User: The target is a DUF503 domain-containing protein from Kitasatospora.

Target sequence: MNARYVVAVQLTGPPARDRNPHPATVVDLLWAHATTADRLDHVRAPALVTADELELVVLLRAESASDAARTAEGLFSRATRSPALSGWHTAALSVLPLATLDS

Starting binder: SLLRVIIRVPSPDASSPRPILLRLVVEPDPADPDRVRPVSVSNLEGPLSPAERAAAERFLAEHAPRILDEAARHYREHIASGEGRDTFQFRAA

Modelled complex:
């Protein structure tokens, strides 16, 4: 039985002036690189924190927080190898229990 | 609101393992509110070769009824309801 986990992921890129990836493109690339085994349910559009930092939230089902973290790490690793995200990488990843999502 | 449908199409070249990654944008069909219609199709990772474009077109033509049916259902369940889930991946299975 899988539980739903919220994984917050921060991506850091090179100092960009006018070539930051559009947040929707990042979301689309995550979906494009997702497999059935990732059990990805949802991606929330990132809020732009700084010119070279994006924060995304993904919801996925996993058997444990460790499995959710491993799955999210793999997904983001695959997606950031896309040429569209050249220079961006995962800077931080946090798994939260679903009970910490209000509403 | 627009819905973005992400589609992975197998590469037509067996020596190239990278699949073709498409974004199909759909919107509610003004002639039929229970349906959606295509707005645009684009490749997420740069221009397609002629062989890749042909493969993408064949895939879309082959799966179009199911893609649009699943997109319409997703729109009703997740966008028209106010949830705001504006992206999903179509899988041919």

Every structure and binding change here is a computational prediction, not an observation.

In the first round, does glutamine in place of the binder's Arg4 tighten or loosen binding?

Reply: It loosens predicted binding sharply. Arg4, on the first strand, lies against the target's Ala24 and forms a salt bridge with its Asp28. Neutral glutamine cannot pair charges, which may be why the variant has no reliable docking position.

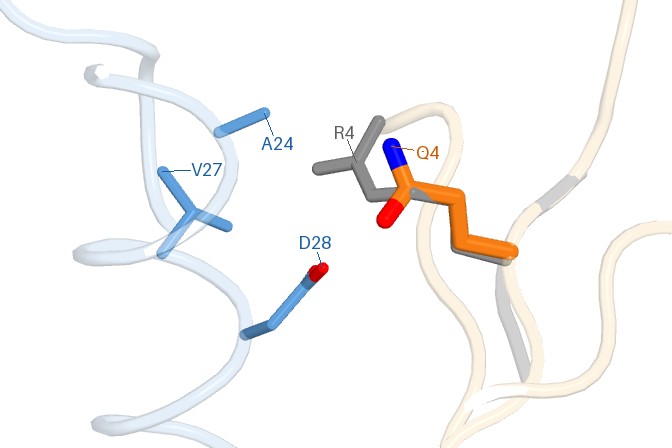
Glutamine in place of Arg4, overlaid on the earlier pose near Ala24, Val27 and Asp28, with the old side chain gray, the new orange and target residues blue. In every panel, a dashed line is a polar contact in that particular model; the text counts only contacts that most of the models share.

User: True or false: with phenylalanine in place of Gln89, the binder binds less well than its parent, the best design so far.

Reply: True, far less well in the model. Gln89, on the fourth strand, rests on the target's Trp31 and hydrogen-bonds to the backbone of Trp31 and Ala34. A phenyl ring cannot supply those bonds, and the docking becomes uncertain.

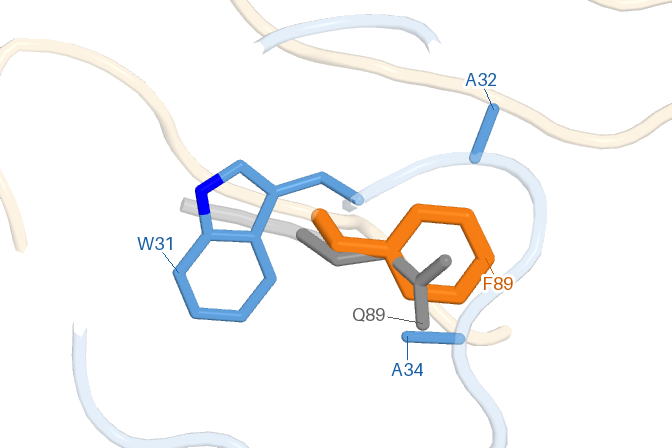
Phenylalanine in place of Gln89, beside target Trp31, Ala32 and Ala34.

User: Are tryptophan in place of Glu45, tyrosine in place of Thr87 and glutamate in place of Gln89 favourable together?

Reply: No, they are predicted to be very unfavourable, with no dependable pose. In the parent, Glu45 hydrogen-bonds to the target's Ser82, and Thr87 touches its Val27 and Trp31. Glutamate also lacks Gln89's hydrogen-bond donor. Any of these substitutions could be responsible.

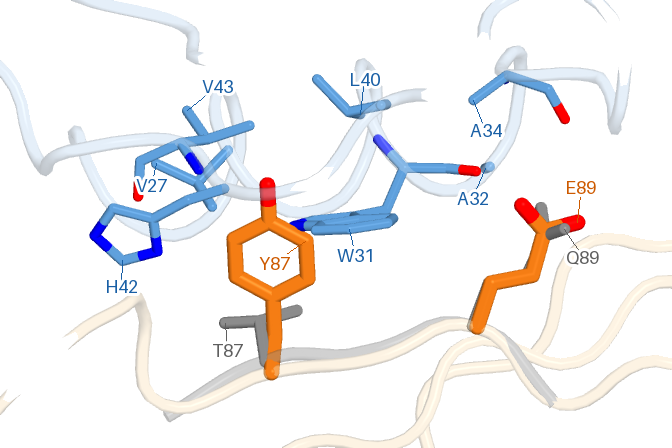
Tyrosine at 87 and glutamate at 89, overlaid on the earlier pose near target Val27, Trp31 and Ala34.

User: Briefly: valine in place of Leu44, and binding?

Reply: It impairs predicted binding. Leu44 reaches from a loop to Asp28 and Leu29 on the target's helix. Shorter valine may not span that gap, though its placement is uncertain.

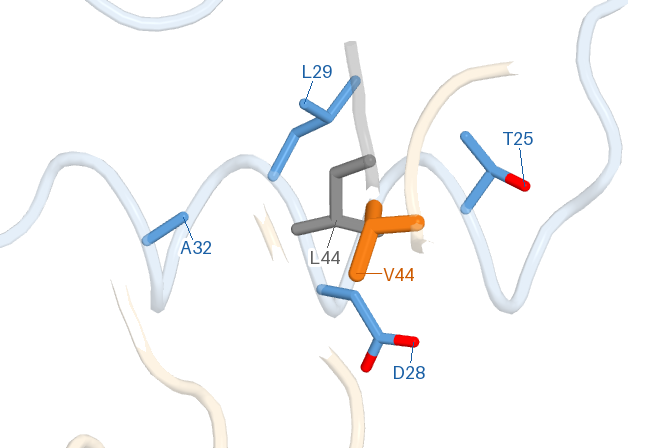
Valine in place of Leu44, near target Asp28 and Leu29.

User: Would proline in place of Leu21, lysine in place of Arg23 and phenylalanine in place of Arg85 make binding weaker or stronger?

Reply: Much weaker, the model suggests, with no settled pose. The parent's Leu21 meets the target's Ala32 and His33, Arg23 pairs with its Asp28, and Arg85 leans on its His42. Proline could disrupt the second strand, but the blame cannot be apportioned.

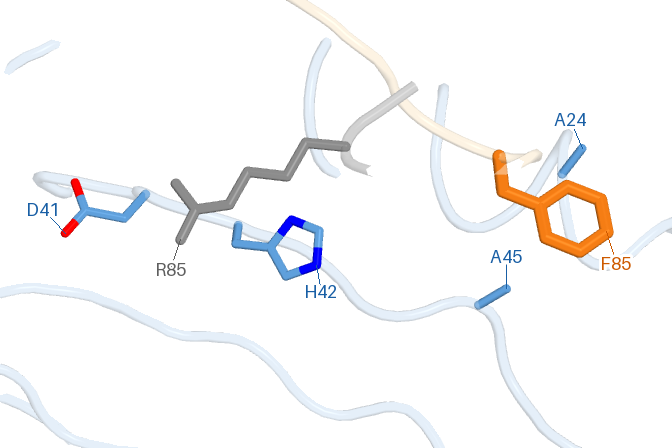
Phenylalanine in place of Arg85, overlaid on the earlier pose near target Asp41 and His42.

User: Is the effect of threonine in place of Ile6 positive, negative or null?

Reply: Strongly negative for computed affinity. Ile6 nestles among the target's Asp28, Trp31 and Ala32. Smaller, polar threonine probably suits this largely hydrophobic patch poorly, and no convincing pose emerges.

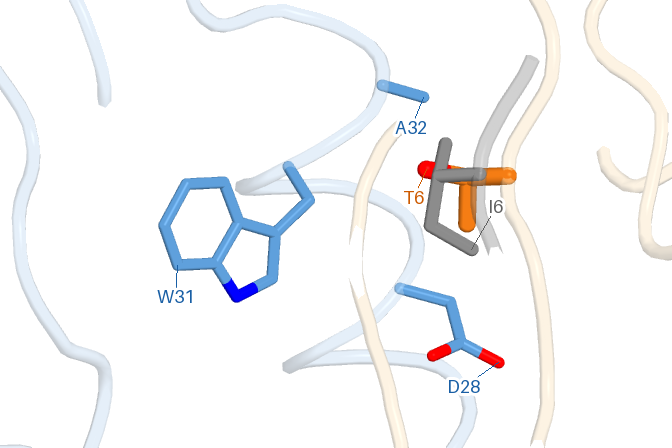
Threonine in place of Ile6, facing target Asp28, Trp31 and Ala32.

User: Does isoleucine in place of Gln89 tighten or loosen binding?

Reply: It loosens predicted binding, though less than phenylalanine does. The pose is again unresolved. Neither side chain can hydrogen-bond to the target's backbone, suggesting that hydrophobic contact with its Trp31 is not enough.

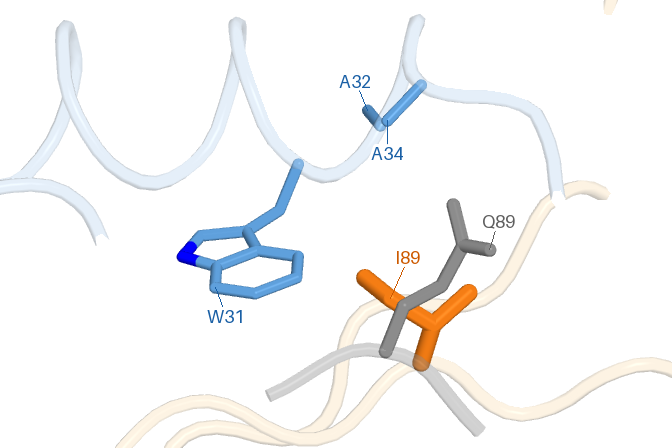
Isoleucine in place of Gln89, beside target Trp31, Ala32 and Ala34.

User: True or false: methionine in place of Val9 leaves binding weaker than the parent's.

Reply: False; predicted binding improves, and this becomes the parent. Neither side chain keeps contact with the target. Elsewhere, Arg23 gains a hydrogen bond to the target's Thr25, while Gln89 loses its bond to Ala34. The contacts offer no clear explanation.

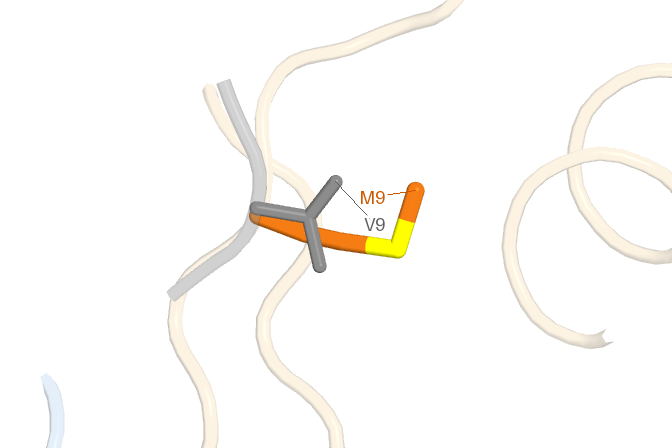
Methionine in place of Val9, with no target residue close enough to show.

User: Is alanine in place of Thr87 favourable?

Reply: Yes, by prediction, and it is carried forward. Threonine presses against the target's Val27 and Trp31, whereas alanine only grazes them and Asp28. Gln89 regains its bond to the target's Ala34 backbone, and Arg91 gains one to the Thr35 backbone. Less bulk may let the fourth strand settle better.

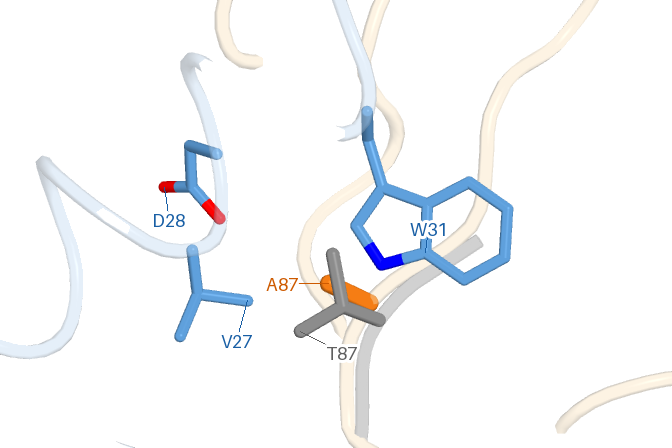
Alanine in place of Thr87, near target Val27, Asp28 and Trp31.

User: What about leucine in place of Arg18, leucine in place of Gln89 and tyrosine in place of Arg91?

Reply: Together they greatly impair modelled binding. Position 18 loses its faint touch on the target's Pro83. Leu89 contacts the target's Trp31 and Ala34, and Tyr91 its Thr36, but both forfeit their backbone hydrogen bonds. Those losses plausibly outweigh Arg8's new bond to the target's Ala34, though no substitution is isolated.

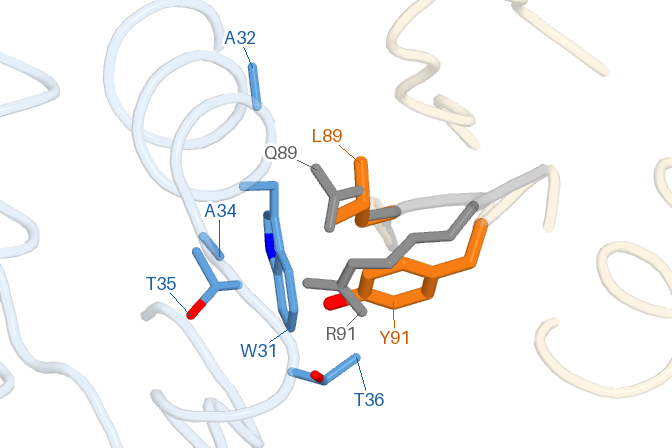
Leucine at 89 and tyrosine at 91, along target Trp31, Ala34, Thr35 and Thr36.

User: Would glycine in place of Arg91 bind weaker or stronger than the parent?

Reply: Weaker, the model expects. Arg91 hydrogen-bonds to the backbone of the target's Ala34 and Thr35 and lies along Thr35 and Thr36. Glycine holds none of these contacts, which probably frees this edge of the interface.

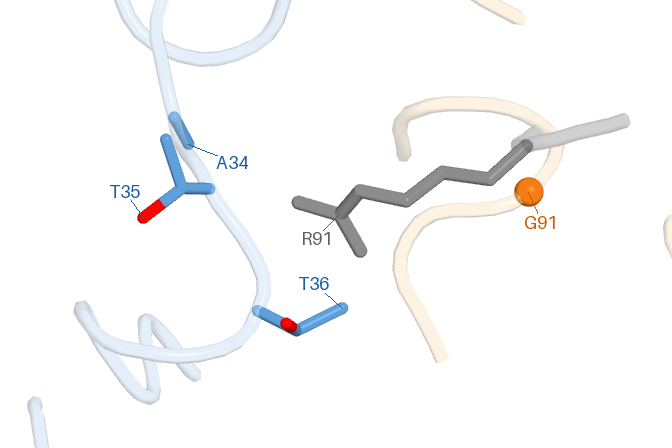
Glycine in place of Arg91, near target Ala34, Thr35 and Thr36.

User: Is the effect of arginine in place of Ala87 positive, negative or null?

Reply: Negative in the prediction, despite new contacts. Arg87 forms a salt bridge with the target's Asp28, bonds to its Ala24 backbone and rests against Val27 and Trp31. But the binder's Arg4 no longer nestles against Asp28, and Arg23 and Arg91 lose their bonds to the target's Thr25 and Thr35, respectively. The large side chain seems to crowd out established interactions.

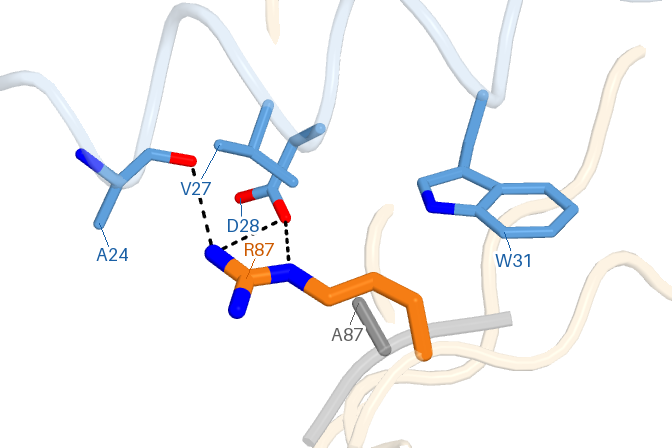
Arginine in place of Ala87, among target Ala24, Val27, Asp28 and Trp31.

User: Does tyrosine in place of Arg23 tighten or loosen binding?

Reply: It loosens computed binding greatly, leaving the docking in doubt. Arg23 hydrogen-bonds to the target's Thr25 and pairs with its Asp28. Tyrosine lacks the positive charge and may fit poorly too.

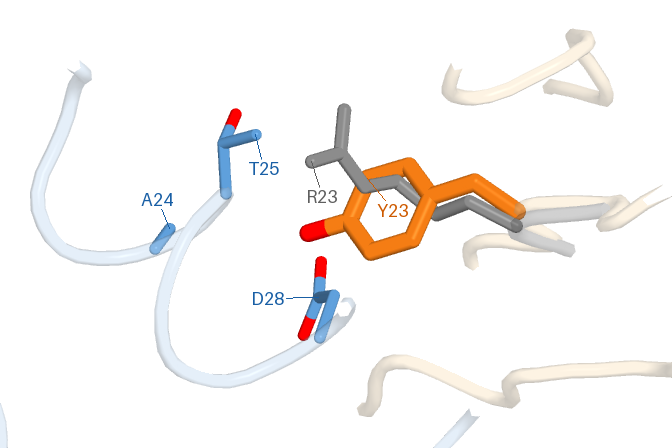
Tyrosine in place of Arg23, overlaid on the earlier pose near target Thr25 and Asp28.

User: True or false: glutamate in place of Leu21 binds less well than the parent.

Reply: True, and the predicted drop is large, with no trustworthy pose. Leu21 covers the target's Ala32. Burying a charge against that methyl group is likely to be costly.

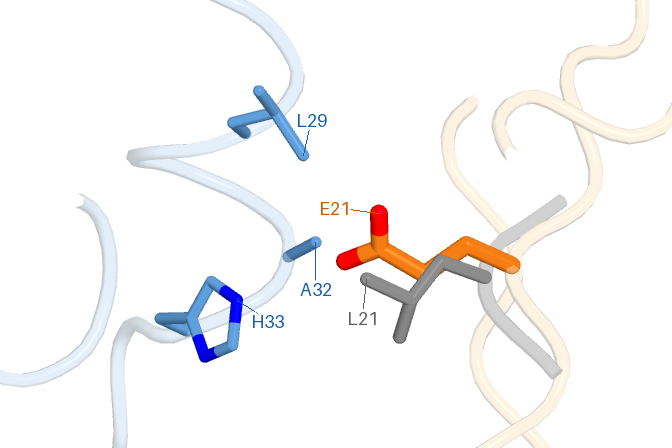
Glutamate in place of Leu21, overlaid on the earlier pose near target Leu29, Ala32 and His33.

User: Is proline in place of Ala92 favourable?

Reply: It is about neutral in the model, so the parent stays. Neither residue holds on to the target from this loop position. Neighbouring Arg91 loses its bond to the target's Thr35 backbone at no evident cost.

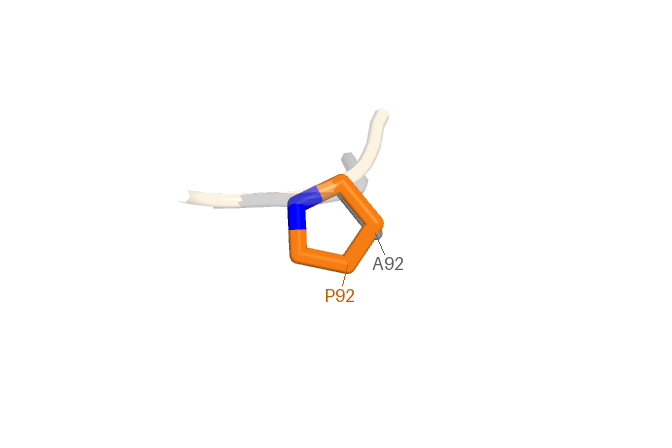
Proline in place of Ala92, with no target residue near enough to draw.

User: Briefly: methionine in place of Gly84, alanine in place of Arg85 and methionine in place of Gln89?

Reply: They severely impair predicted binding. Positions 84 and 85 lose touch with the target's His42, and Arg91 loses its bond to Thr35. Met89 lies against the target's Trp31 and Ala32 without glutamine's hydrogen bonds. That echoes the other replacements at 89, but the loop changes may contribute.

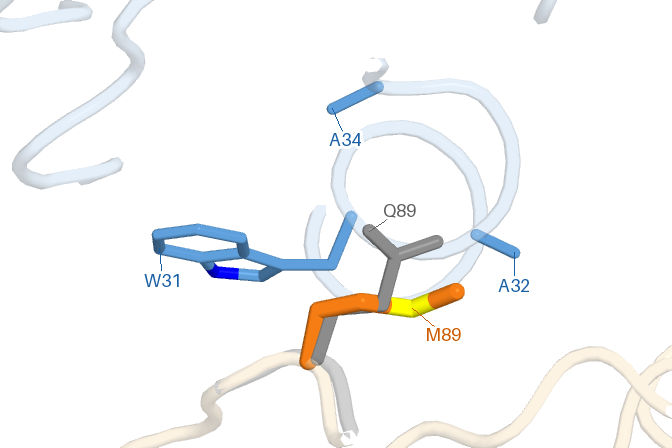
Methionine in place of Gln89, beside target Trp31, Ala32 and Ala34.

User: Would leucine in place of Ile7, glycine in place of Ala14 and proline in place of Ala92 bind weaker or stronger?

Reply: Stronger, according to the model, making this the new parent. None of these positions steadily touches the target before or after, so contacts do not explain the gain. Pro92 alone is neutral, which hints that Leu7, Gly14 or the combination matters.

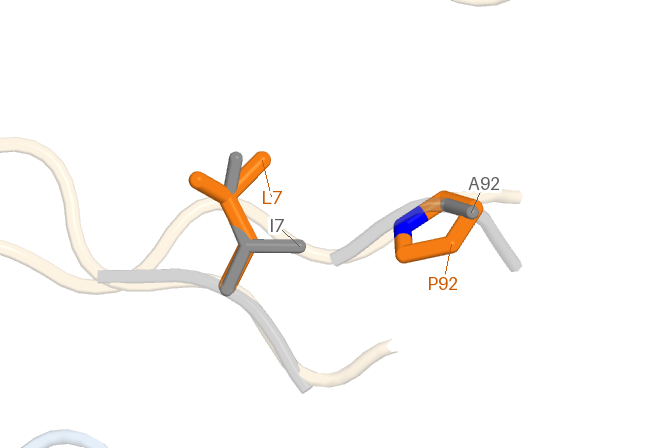
Leucine at 7 and proline at 92, with no target residue close enough to show.

User: Is the effect of serine in place of Ala56 positive, negative or null?

Reply: Negative for predicted affinity. Neither residue engages the target, and the only contact change is that Arg8 settles against the target's Ala32. Serine may destabilise the binder's helix here, but that is conjecture.

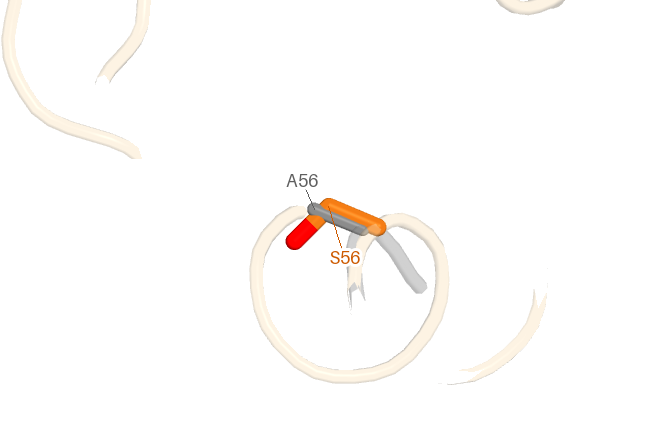
Serine in place of Ala56, with no target residue near enough to draw.

User: Which design comes out best, and what does this target want?

Reply: The best carries Leu7, Met9, Gly14, Ala87 and Pro92. It has a well-defined modelled interface and is predicted to bind far better than the start.

Final binder: SLLRVILRMPSPDGSSPRPILLRLVVEPDPADPDRVRPVSVSNLEGPLSPAERAAAERFLAEHAPRILDEAARHYREHIASGEGRDAFQFRPA

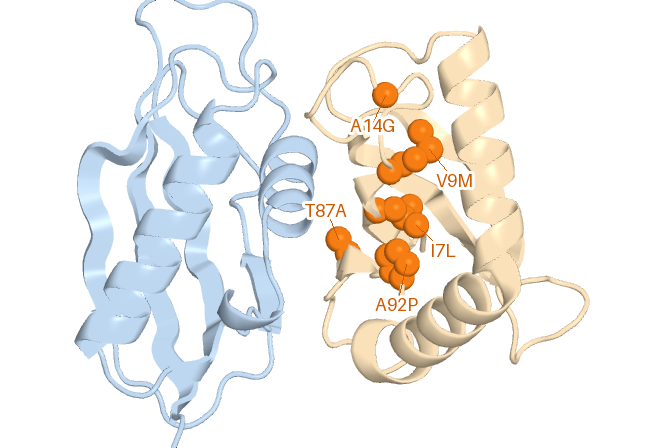
The final complex, with the target pale blue, the binder pale orange and side chains that differ from the start as orange spheres.

The predictions favour arginines at binder positions 4 and 23, pairing with the target's Asp28. They favour hydrophobic Ile6, Leu21 and Leu44 over the helical surface around the target's Leu29, Trp31 and Ala32. Where that helix ends, they favour hydrogen-bond donors to its backbone, especially Gln89 and also Arg91. Arg8, Glu45 and Arg85 keep contacts as well, though none is tested alone.

Position 87 does best small, and changes away from the interface can help or hurt. The predictions argue against polar or shorter side chains on the hydrophobic patch, nonpolar replacements for Gln89, and extra contacts that displace existing ones.